# Nanobody variants against a Dictyobacter PhoU domain-containing protein

Target sequence: MAGSQVAVLRQQIESICFSMNRGLSGLASGTARHTFIVHKHMELQSAQEQLAHVIGDEKSIVTMCEIYERSVVDG

Starting nanobody: DVQLVESGGGLVQPGGSLRLSCAASGDLSSFNGMGWYRQAPGKQRELVATILLRVLKEYADSVKGRFTISRDNAKNTVYLQMNSLRPEDTAVYYCNAVKRPSPTDYEDYWGQGTLVTVSS

Predicted starting complex, target first:
Amino acid sequence: MAGSQVAVLRQQIESICFSMNRGLSGLASGTARHTFIVHKHMELQSAQEQLAHVIGDEKSIVTMCEIYERSVVDG
Amino acid sequence: DVQLVESGGGLVQPGGSLRLSCAASGDLSSFNGMGWYRQAPGKQRELVATILLRVLKEYADSVKGRFTISRDNAKNTVYLQMNSLRPEDTAVYYCNAVKRPSPTDYEDYWGQGTLVTVSS
Repeated sequence: MAGSQVAVLRQQIESICFSMNRGLSGLASGTARHTFIVHKHMELQSAQEQLAHVIGDEKSIVTMCEIYERSVVDG
Repeated sequence: DVQLVESGGGLVQPGGSLRLSCAASGDLSSFNGMGWYRQAPGKQRELVATILLRVLKEYADSVKGRFTISRDNAKNTVYLQMNSLRPEDTAVYYCNAVKRPSPTDYEDYWGQGTLVTVSS
């Protein structure tokens, strides 16, 4: 059960990071870009907080960082 | 009430360095994201760097490798280290902080800006 929760949450974080990368390349500038960034940061934080409830704060942040680095580099 | 105060701007020659500081009122741990934006004359405000959850850093392509964002929770301060400055980095630099009072809401805070001029 816990392992399945972790896998789902990791996939959510991956999806959020991927959409951040894609969305930023499509936005023109200014306010729309900032609003998009803020909303994606909120989504990412929510997923990280849920993961933290399962694997703890430190591990959840490390996991998010690892996923983010892979998503940014691979995208 | 949240206040963001930028400092560290000034006139610098191309190739030089500056360190911007953004001091926040209150506890930095209450801010979910912080970042730096800039606005050059005749242009819209653009992202320079952000830091989410104290760890995730993102940079504009034009500053990657030259600028570094960092956060000092003990001093309630976010920094932007700017190296290898170019004339095109000339702009007013704004600190931004975001609070999330609920899962669906955010509060957006901006400083007054600090001018960076890169010119010989």

The site is largely helical. The binder's CDR2 lies along a mostly hydrophobic surface that includes target Leu44, Ile61, Met64, Cys65 and Tyr68. CDR3 covers target Val38 and Met42 and reaches Glu49, while framework residues and CDR3 surround target His34. Numbering is sequential along each chain, not by an antibody scheme.

All structures and binding outcomes here are computational estimates, with no measurement behind them. Every replacement is in the binder, and each variant is compared with the parent, the best design up to that point.

1. L56M and Y106L. Leu56 in CDR2 rests against target Met64, Cys65 and Tyr68, and Tyr106 in CDR3 covers target Val38 and Met42. Under these replacements, the interface is predicted to weaken. The variant cannot be placed reliably on the target. Either change could disturb a hydrophobic contact, and their effects cannot be separated.

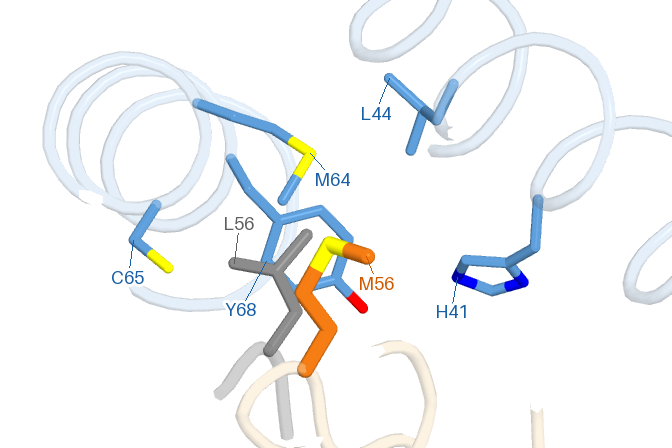
L56M near target Met64, Cys65 and Tyr68, with the old side chain gray, the new one orange and target residues blue. Here and below, any dashes link polar atoms that lie close in one sampled model; the discussion ignores those that don't recur across predictions.

2. L53V and E58M. In CDR2, Leu53 contacts target Gln45, Gln48 and Met64, and Glu58 lies against target Leu24. In the computational screen, the pair strengthens binding and becomes the parent. Val53 adds target Leu44 and a backbone hydrogen bond to His41, Met58 adds target Met20, and binder Arg54 gains a salt bridge with target Asp57. Valine may let the loop settle closer, while methionine probably suits the nonpolar patch better than a carboxylate.

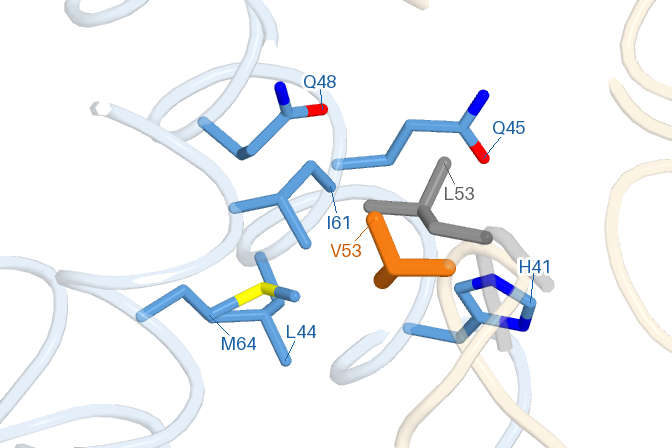
L53V with target His41, Leu44, Gln45, Gln48 and Met64.

3. V55A and D108S. Val55 in CDR2 sits against target Ile61 and Cys65, and Asp108 in CDR3 hydrogen-bonds to target His34. In predicted binding, this variant is far inferior to the parent. No dependable pose emerges. Shortening these side chains may remove support at both ends of the site.

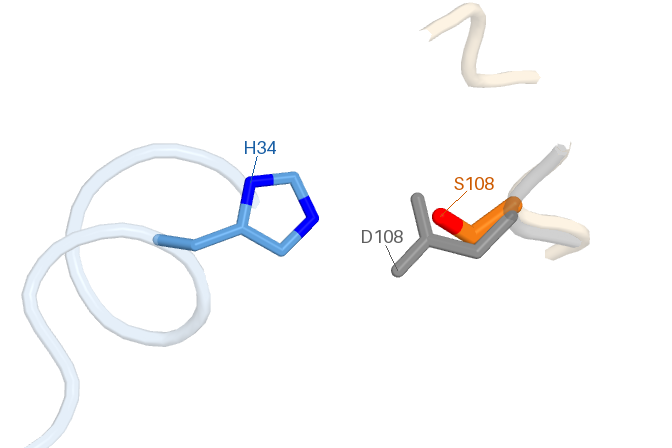
D108S beside target His34, with the variant laid onto the parent's pose.

4. N32G, D105S and D108E. Asn32 in CDR1 contacts target Gln45, Asp105 in CDR3 grazes target Met42, and Asp108 bonds to target His34. The prediction flags a possible affinity gain, and all three are carried forward. Glu108 keeps the hydrogen bond, Gly32 and Ser105 make only glancing contact, and binder Arg100 now reaches target Ser46. These small shifts do not clearly explain the gain.

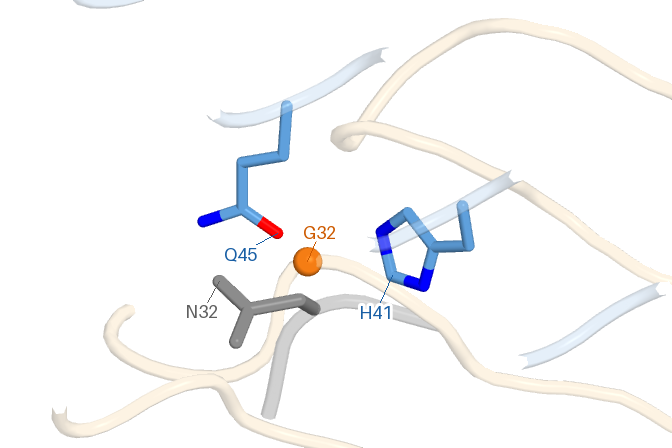
N32G near target His41 and Gln45.

5. G33Y and E108K. Gly33 in CDR1 only brushes target His41, and Glu108 bonds to target His34. The computed result is much weaker binding, with no trustworthy pose. The rigid ring may be hard to accommodate, the charge reversal may be unwelcome beside His34, or both.

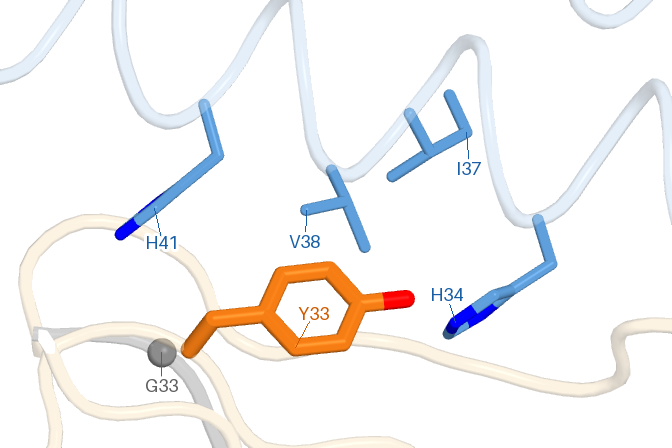
G33Y with target His34, Ile37, Val38 and His41.

6. V53Y. Val53 sits among target His41, Leu44, Gln45, Gln48 and Met64, with its backbone bonded to His41. Following this replacement, the modelled complex is less stable. Tyr53 reaches target Ile61 and hydrogen-bonds to Gln48, but the His41 bond and the salt bridge from binder Arg54 disappear. The ring probably pushes CDR2 out of position.

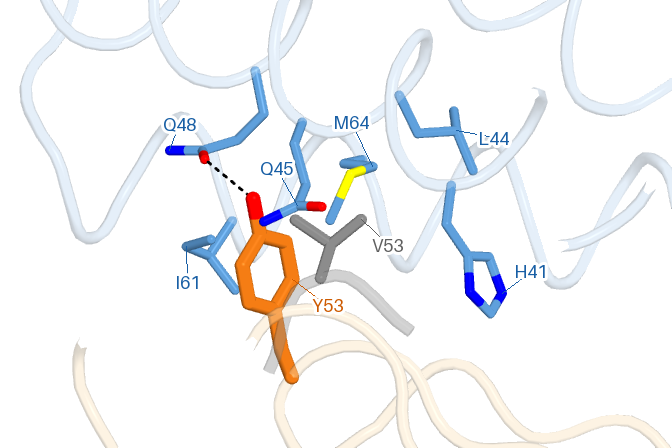
V53Y with target His41, Gln48, Ile61 and Met64.

7. G33M. Gly33 has no side chain and only skims target His41. Under G33M, the interface is expected to become stronger, and this variant becomes the parent. Met33 lies across target Ile37, Val38 and His41, and binder Met58 also reaches Ile37. A flexible nonpolar chain appears to fill space that glycine leaves empty.

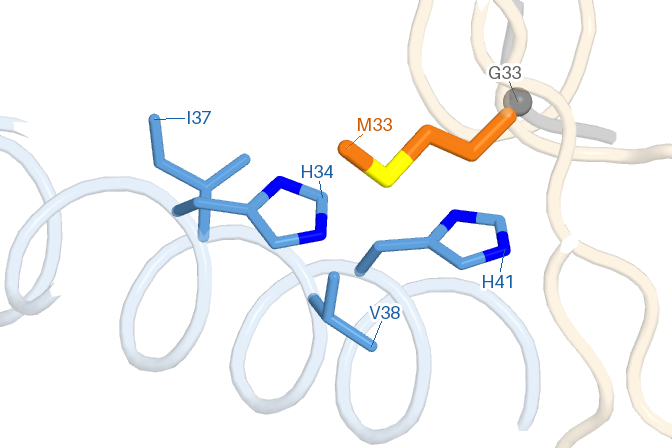
G33M with target Ile37, Val38 and His41.

8. R54N, L56Y and N96L. Arg54 hydrogen-bonds to target Gln48 and pairs with Asp57. Leu56 contacts target Met64, Cys65 and Tyr68, while Asn96 in CDR3 grazes target His34. The screen predicts a large weakening of binding. Asn54 has no lasting target contact, Leu96 stays marginal, and Tyr56 trades target Met64 and Cys65 for Cys17, Met20, His41 and Leu44. Binder Val53 loses its backbone bond, suggesting that CDR2 is displaced.

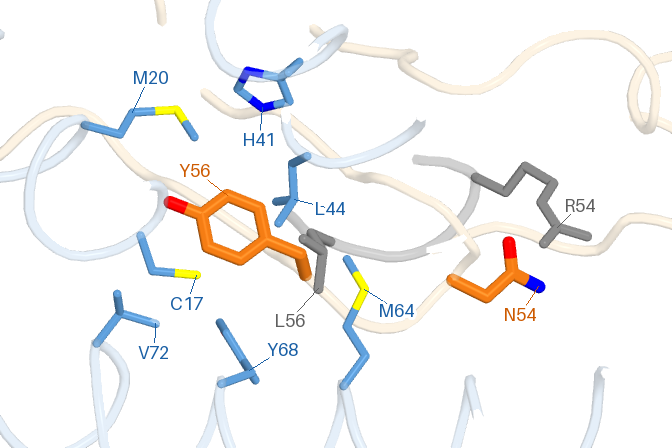
L56Y and R54N, with target Met20, His41, Leu44, Met64 and Tyr68.

9. G32H and V53M. Gly32 lightly touches target His41, while Val53 bonds to it and contacts target Leu44, Gln45, Gln48 and Met64. For binding, the model ranks this variant far below the parent. His32 gains a hydrogen bond to target Gln45, but Met53 retains only Gln45 and Met64. Added bulk may lift the loops away, though neither replacement is isolated.

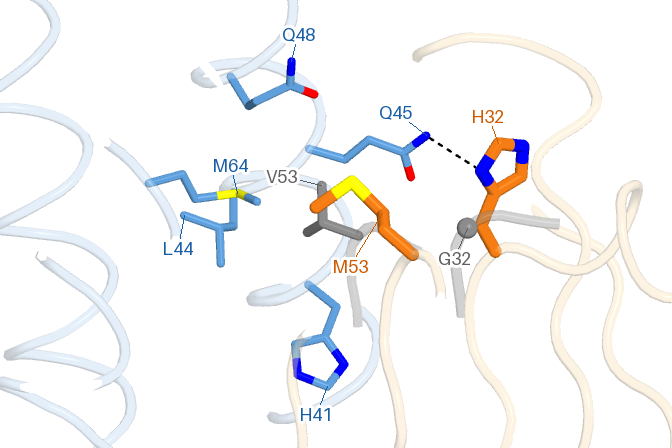
V53M and G32H with target His41, Leu44, Gln45 and Met64.

10. V53L. This restores the starting residue in place of Val53, with its hydrogen bond to target His41 and contacts from Leu44 to Met64. The prediction points to an affinity loss. Leu53 keeps target Leu44, Gln45 and Met64 but gives up Gln48 and the His41 bond. One extra carbon seems enough to impair the fit, which suggests that valine contributes to the gain in variant 2.

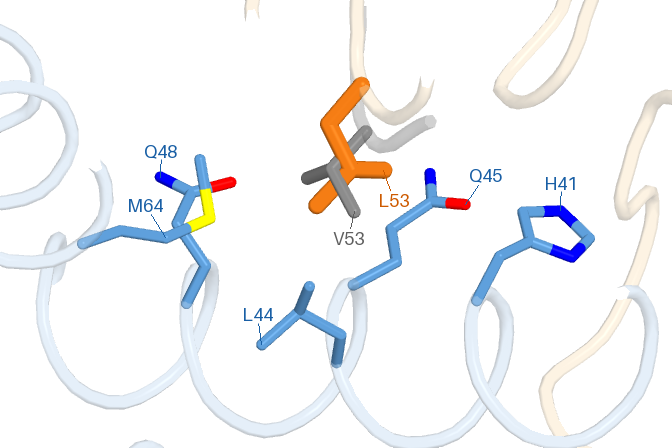
V53L with target His41, Leu44, Gln45, Gln48 and Met64.

11. L56G. Leu56 nestles against target Met64, Cys65 and Tyr68. Binding is computed to be far weaker. Gly56 merely brushes Tyr68, and binder Val53 loses its hold on target His41, Leu44 and Gln45. Leucine likely both buries hydrophobic surface and steadies the loop.

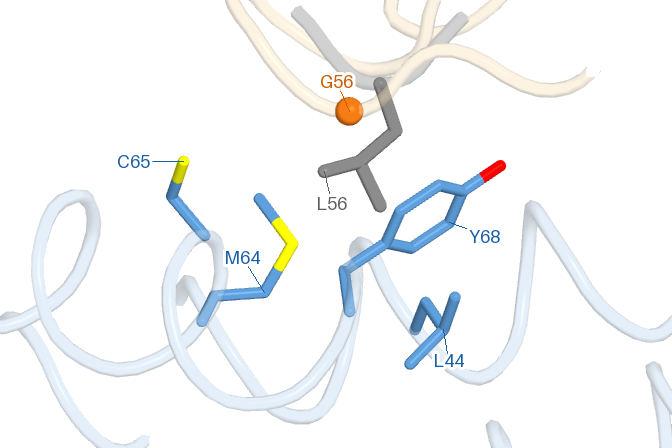
L56G with target Met64, Cys65 and Tyr68.

12. R54I, S105I and E108D. Arg54 engages target Gln48 and Asp57, Ser105 skims target Met42, and Glu108 bonds to target His34. After these replacements, the predicted complex is much less stable. Asp108 keeps its bond and Ile105 remains peripheral, but Ile54 finds no consistent partner and binder Val53 loses its backbone bond. Removing arginine is a plausible cause, as in variant 8, though it is never tested alone.

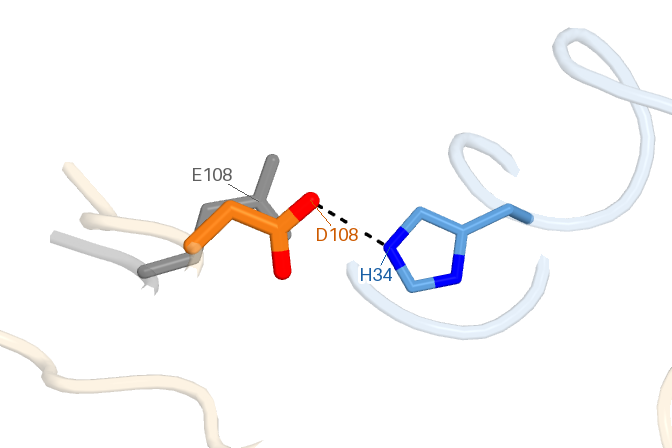
E108D beside target His34.

13. M33G and V53L. Met33 covers target Ile37, Val38 and His41, and Val53 bonds to His41 through its backbone. With both reverted, the modelled interface becomes much weaker. Gly33 leaves Ile37 and Val38, and Leu53 lacks the bond. The loss exceeds that of V53L alone, supporting a separate contribution from Met33.

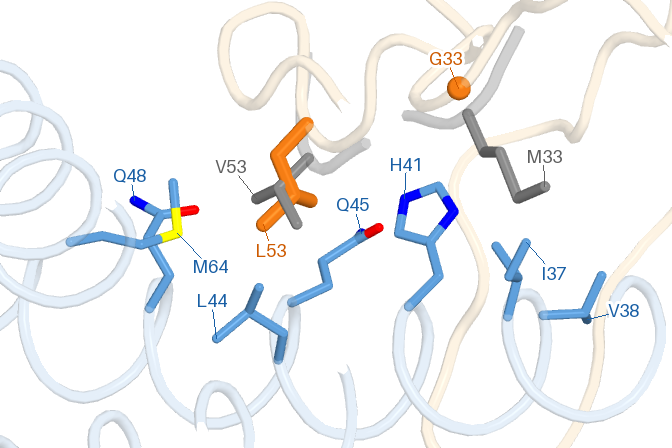
V53L and M33G with target Ile37, Val38, His41 and Leu44.

14. L28I, K57R and S105T. Leu28 in CDR1 makes no regular target contact, the backbone of Lys57 in CDR2 bonds to target Tyr68, and Ser105 grazes target Met42. The screen predicts essentially unchanged binding, so the parent stays. The contacts persist, as might be expected when conservative replacements involve side chains that contribute little to the interface.

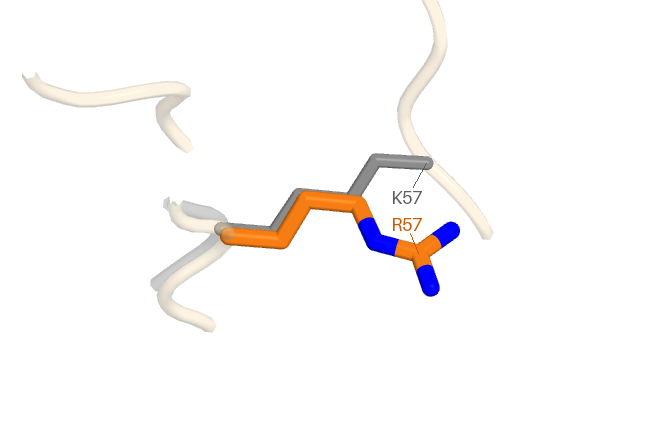
K57R, with no target residue close enough to be drawn.

15. M33H and P103L. Met33 spans target Ile37, Val38 and His41, while Pro103 in CDR3 lightly touches target Met42. In modelled binding, the variant falls well short of the parent. His33 retains only His41, and Leu103 stays marginal. A polar ring probably suits Ile37 and Val38 poorly, although losing proline may also loosen CDR3.

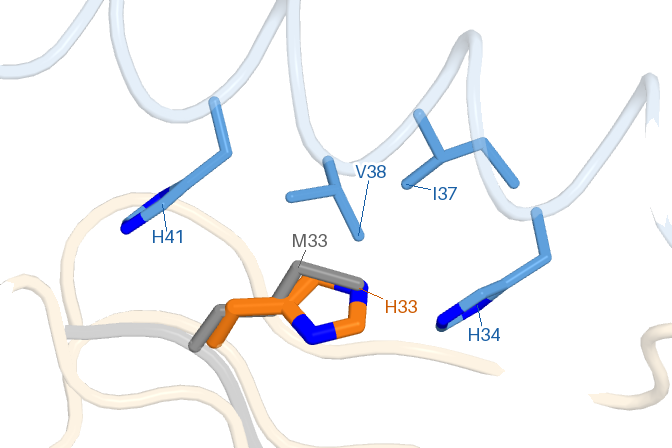
M33H with target Ile37, Val38 and His41.

16. K57V, N96T and E108Q. The Lys57 backbone bonds to target Tyr68, Asn96 brushes target His34, and Glu108 bonds to His34. The prediction flags a large affinity loss. Gln108 still hydrogen-bonds, but Thr96 loses contact and the backbone bonds at binder positions 57 and 53 both vanish. A shifted CDR2 or the lost charge beside His34 could be responsible.

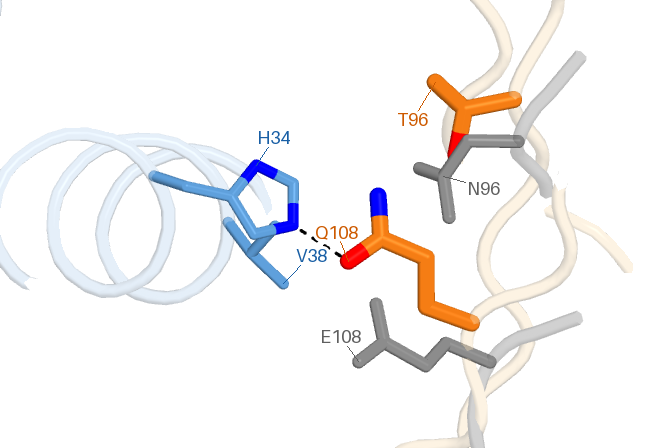
E108Q and N96T near target His34 and Val38.

The best design overall is variant 7, which carries N32G, G33M, L53V, E58M, D105S and D108E. It is predicted to bind far better than the starting nanobody, with a confidently modelled interface.

Final nanobody: DVQLVESGGGLVQPGGSLRLSCAASGDLSSFGMMGWYRQAPGKQRELVATILVRVLKMYADSVKGRFTISRDNAKNTVYLQMNSLRPEDTAVYYCNAVKRPSPTSYEEYWGQGTLVTVSS

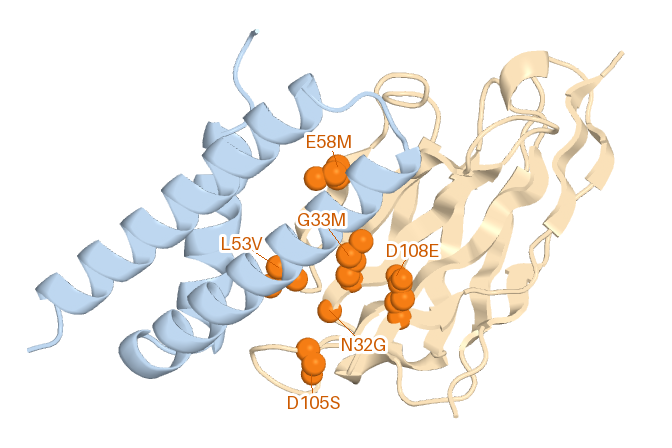
The final complex, with the target pale blue, the binder pale orange and side chains that differ from the start as orange spheres.

For this target, the predictions favor a closely seated CDR2 and a flexible hydrophobic residue in CDR1. Single replacements give the clearest evidence. Binder position 53 prefers compact valine, with its backbone bonded to target His41. Position 56 favors leucine against target Met64, Cys65 and Tyr68, and position 33 favors methionine over target Ile37, Val38 and His41.

Combined replacements support the rest less firmly. The predictions favor Arg54 opposite target Asp57, nonpolar Val55 and Met58 against their hydrophobic patches, Tyr106 over target Val38 and Met42, and an acidic residue at 108 beside target His34. Binder Tyr37 and Trp110 at that histidine, and Arg100 at target Glu49, belong to the interface but remain untested. Positions 28, 57 and 105 appear to tolerate conservative changes. The predictions disfavor larger side chains at 53, glycine at 33 or 56, and probably rings at 33. A new hydrogen bond is unlikely to help if it comes at the cost of CDR2's fit against target His41.